Interviewer: What chemical problem does this site pose for a binder?

Designer: The target is a WD40 repeat domain-containing protein from Bacillota, possibly just one domain of it. Its strands and loops mix hydrophobic side chains with charged and polar ones, so our binder, a nanobody, has to cover greasy surface without stranding polar groups away from water. All the structures and outcomes here are computed from models of the interface rather than measured.

Interviewer: The target sequence is: MVEKNLIIDNIYISPYEKYAVLYANTFITIFDMEENKLFRVNMKYVSNTHITYDNQLLIGSTTGSNIFIYDLKEKNII

The starting nanobody, numbered sequentially rather than by an antibody scheme, is: EVQLVESGGGLVQAGGSLGLSCSASGLISSIVAMGWYRQAPGKQREFVARIILDEYTNYADTVKGRFTISRDNAKNTVYLQMNSLKPEDTAVYYCSSYTWDQEIYWGQGTLVTVSS

Here is the predicted structure of the unmutated complex.
């Protein structure tokens, strides 16, 4: 069964509950629920995100309709 | 700065129930998530339950179906209802909070003892 990623207000949960994506105005913060750590994605004006099913990549869009890819392991934009 | 104070710990028989609470004070508007961890004698601290943005709850496999986390935002208090308690649930239970500034705050802990 495909994991249902619940988006309620300011939160999106990645497959297998590995990450929580927390939206804060124009940026996002990721809660790594396995490592119990928070880290911020260095991208402004994020409007929407999706994490790939293998939890390797975050694909996001900005309010200016640009697309970016963030490597969740290396914690950088590709 | 966030301060956390746990309460509700005590002695309970196996099969019984116990409710814990954790009051937050200080810069509470910055809190993103609150949770419970526990540390049994001779063991490492382990995750029990977490509530994120008062909406998403997450549990360790060992407590699913028995424990329930909830939050009262008006009182800035998180609760852990523990049912069907087992001797292996014996531990010091710690409240935690996570803030938007990526800070983690811990309480002093409250002891729960489950007798057989």
């Amino acid at each position: 069964m495909v994991e249902k990623n619940l988006i309620i207000d300011n939160i999106y949960i990645s497959p297998y509950e590995k990450y929580a994506v927390l939206y804060a105005n124009t940026f996002i913060t990721i809660f790594d629920m396995e490592e119990n750590k928070l880290f911020r994605v260095n991208m402004k004006y994020v409007s929407n995100t999706h994490i790939t099913y293998d939890n390797q990549l975050l694909i996001g869009s900005t309010t200016g309709s640009n697309i970016f890819i963030y490597d969740l392991k290396e914690k950088n934009i590709i | 700065e966030v301060q956390l104070v746990e309460s509700g710990g005590g002695l309970v028989q196996a099969g019984g129930s116990l409710g814990l609470s954790c009051s937050a004070s200080g810069l509470i508007s910055s809190i993103v998530a609150m949770g419970w961890y526990r540390q049994a004698p001779g063991k490492q601290r382990e995750f029990v339950a977490r509530i994120i943005l008062d909406e998403y709850t997450n549990y360790a496999d060992t407590v699913k179906g028995r424990f329930t986390i909830s939050r009262d935002n008006a009182k800035n208090t998180v609760y852990l209802q523990m049912n069907s308690l087992k001797p292996e649930d014996t531990a010091v239970y710690y409240c935690s909070s996570y803030t938007w500034d990526q800070e983690i705050y811990w309480g002093q802990g409250t002891l729960v003892t489950v007798s057989s």

Does changing the binder's Arg50 to Thr make it a better or a worse binder?

Designer: Arg50, in CDR2, lies against the target's Phe31 and Met33 and hydrogen-bonds to its Asn36. The prediction is a worse binder. The candidate has no reliable pose, so I can only infer that threonine is too short to replace those contacts. Arg50 stays.

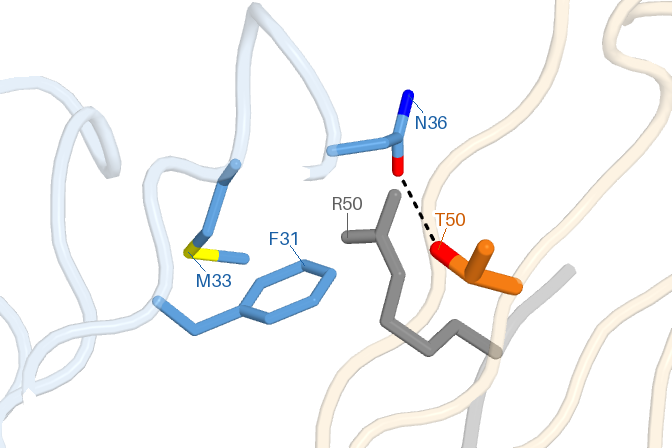
Arg50 to Thr beside target Phe31, Met33 and Asn36, with the old side chain gray, the new one orange and target residues blue. Here and below, any dashes link polar atoms that lie close in one sampled model; some don't hold up in repeat predictions, and the text doesn't count them.

Interviewer: Is Tyr98 to Leu in CDR3 worth making?

Designer: Tyr98 contacts target Phe31 and Asn36, with a hydrogen bond to the latter. Probably, yes: a large gain in binding is predicted. Leucine keeps both neighbors and adds target Leu38, which binder Val32 now touches too. The hydrogen bonds to Asn36 from binder positions 37, 50 and 98 disappear, while Arg50 gains one to the backbone of target Met33. A smaller hydrophobic side chain may let the surfaces fit more closely. This becomes the parent sequence.

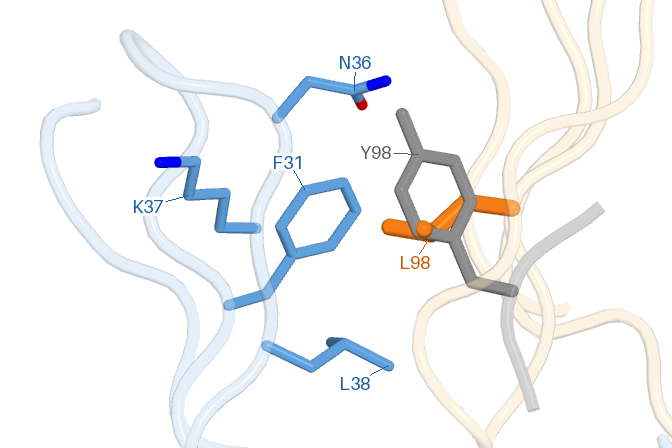
Tyr98 to Leu, with target Phe31, Asn36, Lys37 and Leu38.

Interviewer: Is Asn58 to Lys an upgrade or a downgrade?

Designer: Asn58, in CDR2, only grazes target Glu17 and Met33. A predicted downgrade. Lysine hydrogen-bonds to the backbone of Glu17, but binder Arg50 and Ile52 both lose their packing against Met33, which probably outweighs the new bond. Asn58 stays.

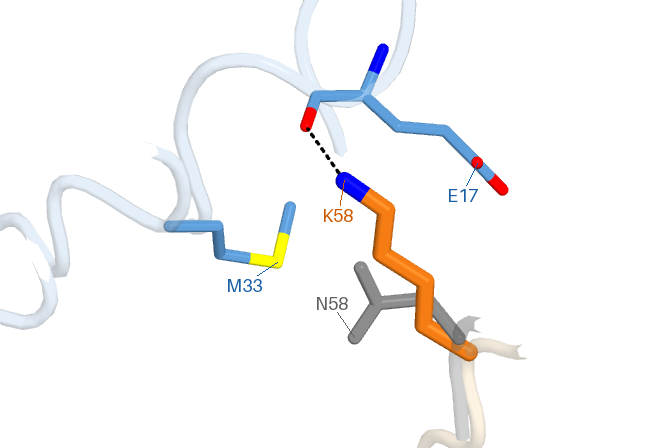
Asn58 to Lys, with target Glu17 and Met33.

Interviewer: If we change Ser29 to Thr, does the binder hold on any differently?

Designer: Ser29, in CDR1, has no consistent target contact in this parent sequence. Not really; predicted binding is about the same. Threonine hydrogen-bonds to target Asn5, but that may simply replace a bond to water. The substitution is not kept.

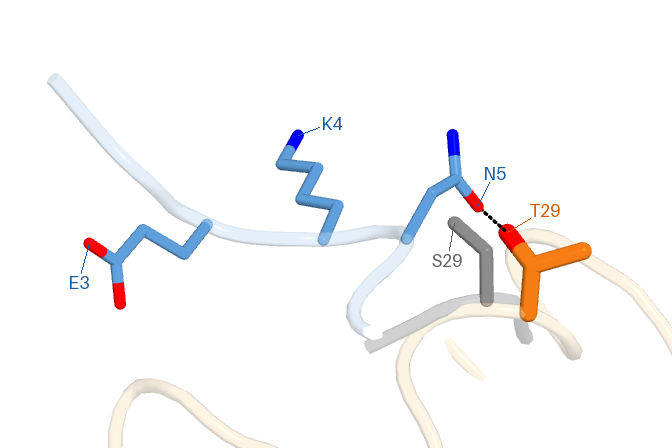
Ser29 to Thr, with target Glu3, Lys4 and Asn5.

Interviewer: Tell me whether Tyr56 to Pro binds better or worse than the parent sequence.

Designer: Tyr56, in CDR2, rests on target Ile13 and Glu17 and hydrogen-bonds to that glutamate. Neither; modelled binding is about equal. Proline makes no lasting contact, and the pose shifts. Binder Ile52, Thr57 and Asn58 pick up target Leu22, Ile13 and Met33 respectively, while binder Ala33, Ile52 and Leu53 lose target Phe31, Met33 and Ile11. The gains seem to offset the losses, and Tyr56 stays.

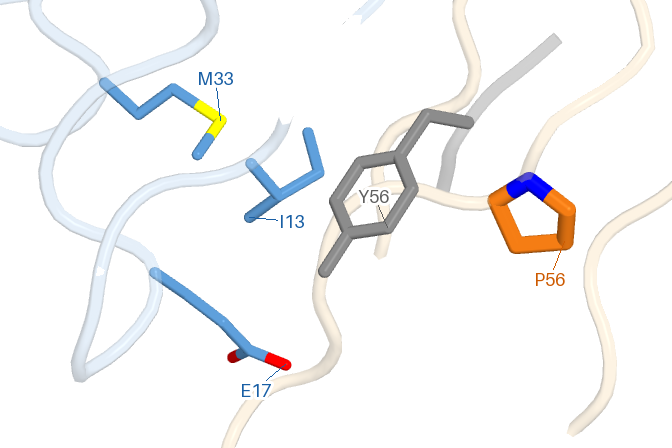
Tyr56 to Pro, with target Ile13, Glu17 and Met33.

Interviewer: Does Leu53 to Val give a better or a worse binder?

Designer: Leu53, in CDR2, sits against target Ile8, Ile11 and Leu22. Neither; the candidate is predicted to stay comparable. Valine keeps only Ile8, and binder Ile52 loses target Met33. This suggests that leucine's extra contacts bring little net benefit. The parent sequence is unchanged.

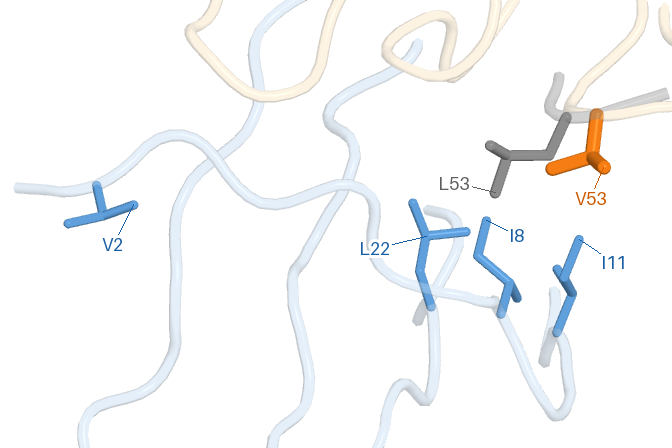
Leu53 to Val, with target Val2, Ile8, Ile11 and Leu22.

Interviewer: What about Arg50 to Ser? Is it worth it?

Designer: The binder's arginine covers target Phe31 and Met33 and bonds to the Met33 backbone. Probably not; binding is predicted to fall sharply. No dependable pose emerges. Serine can hydrogen-bond, but it presumably lacks both the reach and the packing surface of arginine, which stays.

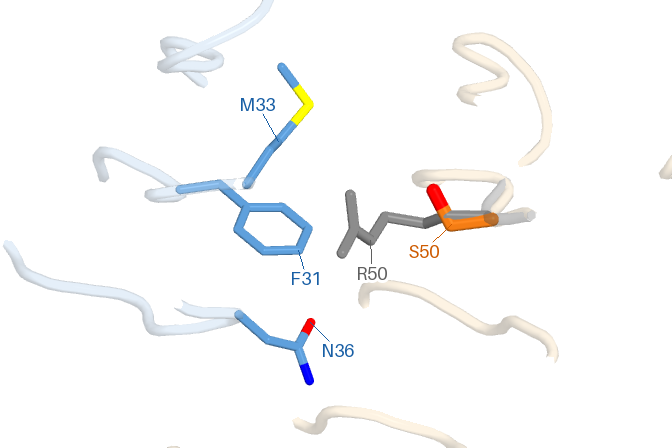
Arg50 to Ser, laid onto the parent sequence's pose, with target Phe31, Met33 and Asn36.

Interviewer: Is Leu53 to Gly an upgrade or a downgrade?

Designer: That removes the binder side chain touching target Ile8, Ile11 and Leu22. An upgrade, by the prediction. Glycine only brushes Ile8, so the contacts don't explain the gain. Perhaps it allows CDR2 a backbone shape that leucine and valine both resist. Gly53 joins Leu98 in the parent sequence.

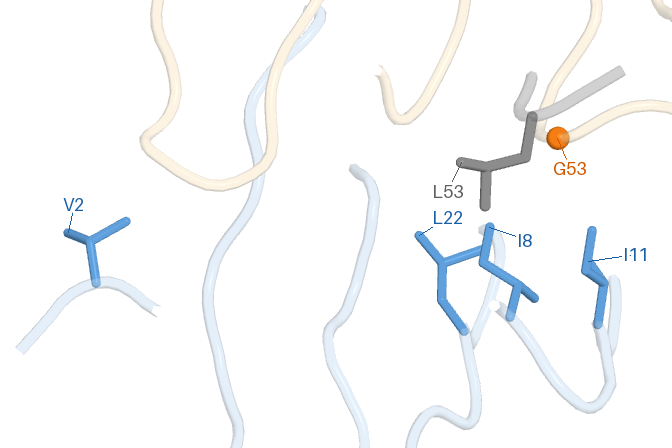
Leu53 to Gly, with target Val2, Ile8, Ile11 and Leu22.

Interviewer: With Arg50 to Ile, does the binder's hold change?

Designer: Arg50 still lies across target Phe31 and Met33, with its backbone hydrogen bond intact. Yes, the binder is predicted to lose much of its hold. The candidate cannot be placed on the target with confidence. Hydrophobicity alone appears insufficient, since isoleucine is shorter, branched and has no side-chain donor. Arg50 stays.

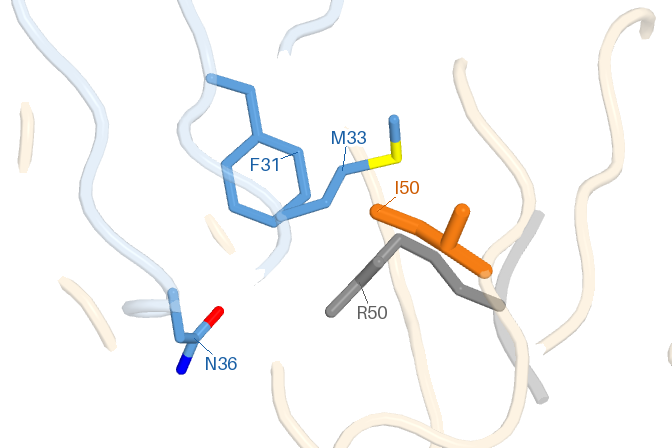
Arg50 to Ile, with target Phe31, Met33 and Asn36.

Interviewer: Tell me whether Ser29 to Tyr leaves binding better or worse.

Designer: In the current parent sequence, Ser29 hydrogen-bonds to target Asn5. Neither; computed binding looks about equal. Tyrosine gives up that bond and just skims target Lys4, suggesting that neither the bond nor the ring matters much. Ser29 stays.

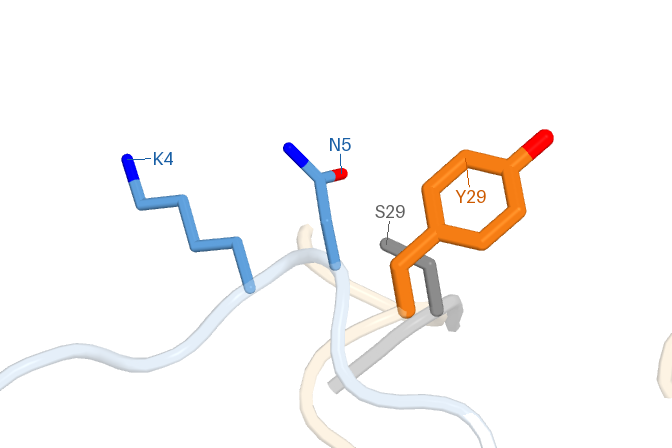
Ser29 to Tyr, with target Lys4 and Asn5.

Interviewer: Would Ile104 to Thr make a better or a worse binder?

Designer: Ile104, in CDR3, makes only glancing contact with target Asn36. Neither; predicted binding remains comparable. Threonine touches Asn36 just as lightly, so the position is probably too peripheral for added polarity to count. The substitution is not carried forward.

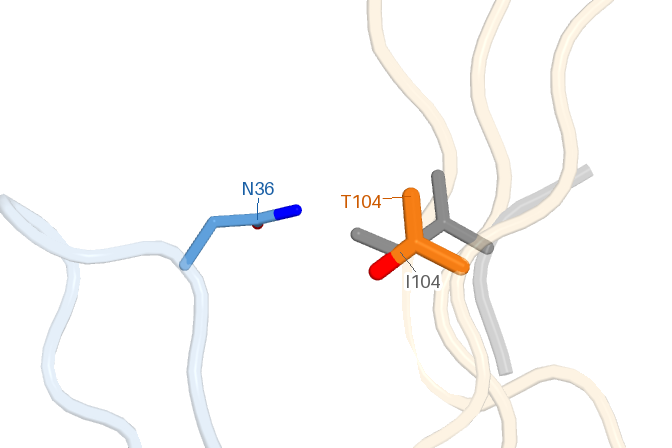
Ile104 to Thr, with target Asn36.

Interviewer: Is Tyr56 to Ile worthwhile?

Designer: Binder Tyr56 now meets target Ile13, Glu17 and Met33 and hydrogen-bonds to Glu17. Probably not; binding is expected to fall. Isoleucine contacts target Ile11 and Ile13 but leaves Glu17 and Met33, and binder Ile52 loses Ile11. Proline also gave up the hydrogen bond, without penalty in an earlier parent sequence, so the difference may be that its shifted pose compensated better. Tyr56 stays.

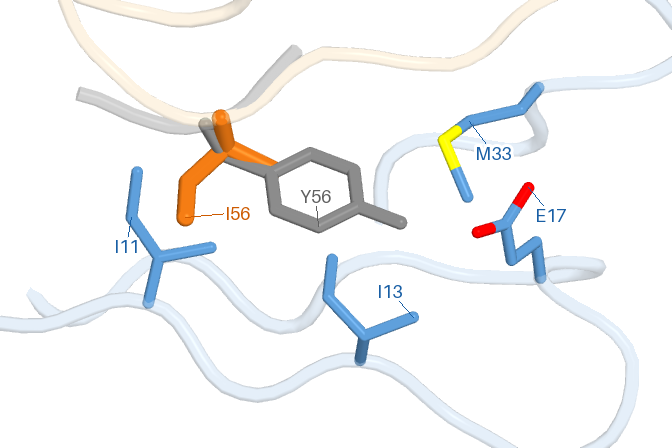
Tyr56 to Ile, with target Ile11, Ile13, Glu17 and Met33.

Interviewer: For binding, is Arg50 to His an upgrade or a downgrade?

Designer: The binder's arginine again starts against target Phe31 and Met33, bonded to the latter's backbone. A large predicted downgrade. Histidine retains only Phe31. Binder Ile52 gains target Leu22, binder Trp100 trades Leu22 for target Ala24, and binder Leu98 loses target Asn36. Like the other replacements, histidine is probably too short to cover Phe31 and also bond to Met33. Arg50 remains.

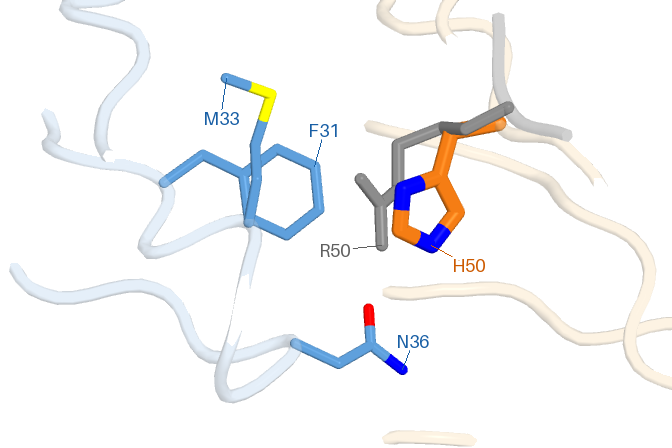
Arg50 to His, with target Phe31, Met33 and Asn36.

Interviewer: If we change Ser29 to His, does the binder grip any differently?

Designer: Serine's contact is the hydrogen bond to target Asn5. Not really; the modelled grip is much as before. Histidine lightly touches target Lys4 and Asn5, which fits a tolerant position at the rim of the interface. The parent sequence keeps serine.

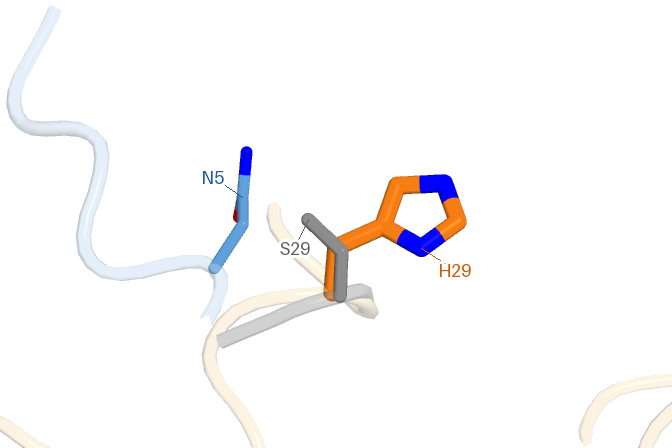
Ser29 to His, with target Asn5.

Interviewer: Tell me whether Ile52 to Tyr binds better or worse than the parent sequence.

Designer: Ile52, in CDR2, nestles among target Ile11, Phe31 and Met33. Far worse, according to the prediction. There is no trustworthy pose to inspect, but a bulky ring with a polar tip plausibly cannot fit this hydrophobic cluster. Ile52 stays.

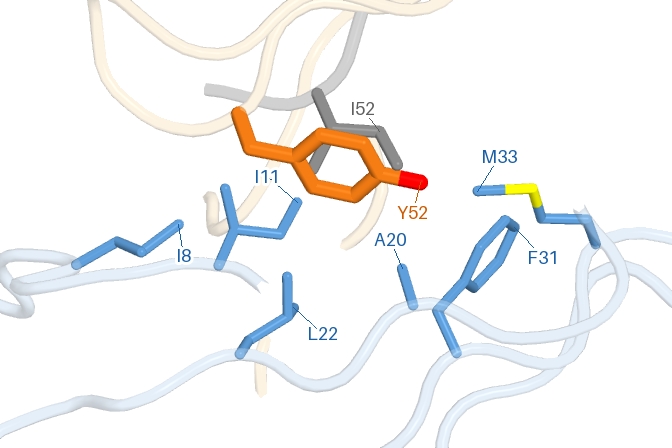
Ile52 to Tyr, with target Ile8, Ile11, Ala20, Leu22, Phe31 and Met33.

Interviewer: Does Gln102 to Asp turn this into a better or a worse binder?

Designer: Gln102, in CDR3, leans on target Leu38. A better binder is predicted. Aspartate keeps that contact, hydrogen-bonds to the Leu38 backbone, and lies against target Lys37, forming a salt bridge. Its short, negatively charged side chain likely suits a spot offering both a positive charge and a backbone donor. It enters the parent sequence.

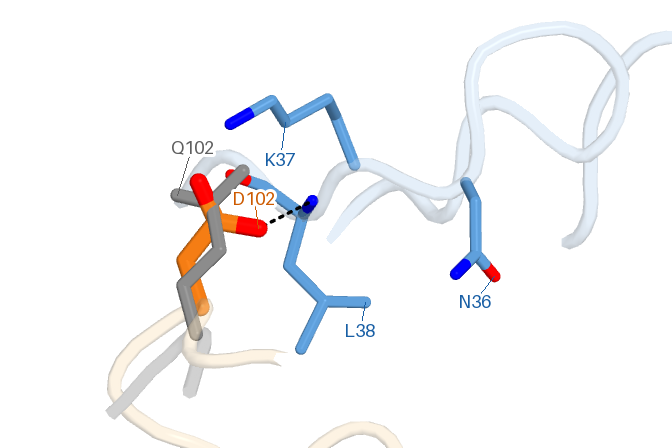
Gln102 to Asp, with target Asn36, Lys37 and Leu38.

Interviewer: Which candidate is best overall?

Designer: The one combining Tyr98 to Leu, Leu53 to Gly and Gln102 to Asp. It is predicted to bind far better than the starting nanobody, though confidence in its modelled interface is moderate.

Its sequence is: EVQLVESGGGLVQAGGSLGLSCSASGLISSIVAMGWYRQAPGKQREFVARIIGDEYTNYADTVKGRFTISRDNAKNTVYLQMNSLKPEDTAVYYCSSLTWDDEIYWGQGTLVTVSS

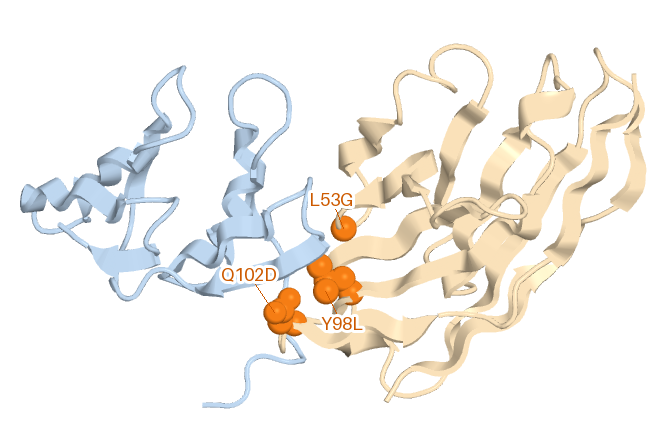
The whole final complex, with the target pale blue, the binder pale orange and the side chains that differ from the start as orange spheres.

Interviewer: So what does this target want from a binder?

Designer: The predictions favor close hydrophobic packing around target Phe31, Met33 and Leu38, supported by well-placed polar bonds. On the binder, that means a long arginine at 50 reaching the target backbone, a compact isoleucine at 52, leucine rather than tyrosine at 98, and aspartate at 102 facing target Lys37. Glycine is favored at 53 despite making little contact. Binder Tyr56 links target Ile13 and Glu17, while binder Trp100 spreads over a patch including target Leu6, Ile8, Leu22 and Ala24, although no substitution tests its importance.

The predictions argue against shorter side chains at binder position 50, tyrosine at 52, isoleucine at 56 and lysine at 58, where a new hydrogen bond comes with lost packing. Positions 29 and 104 tolerate the substitutions tried but gain nothing from them.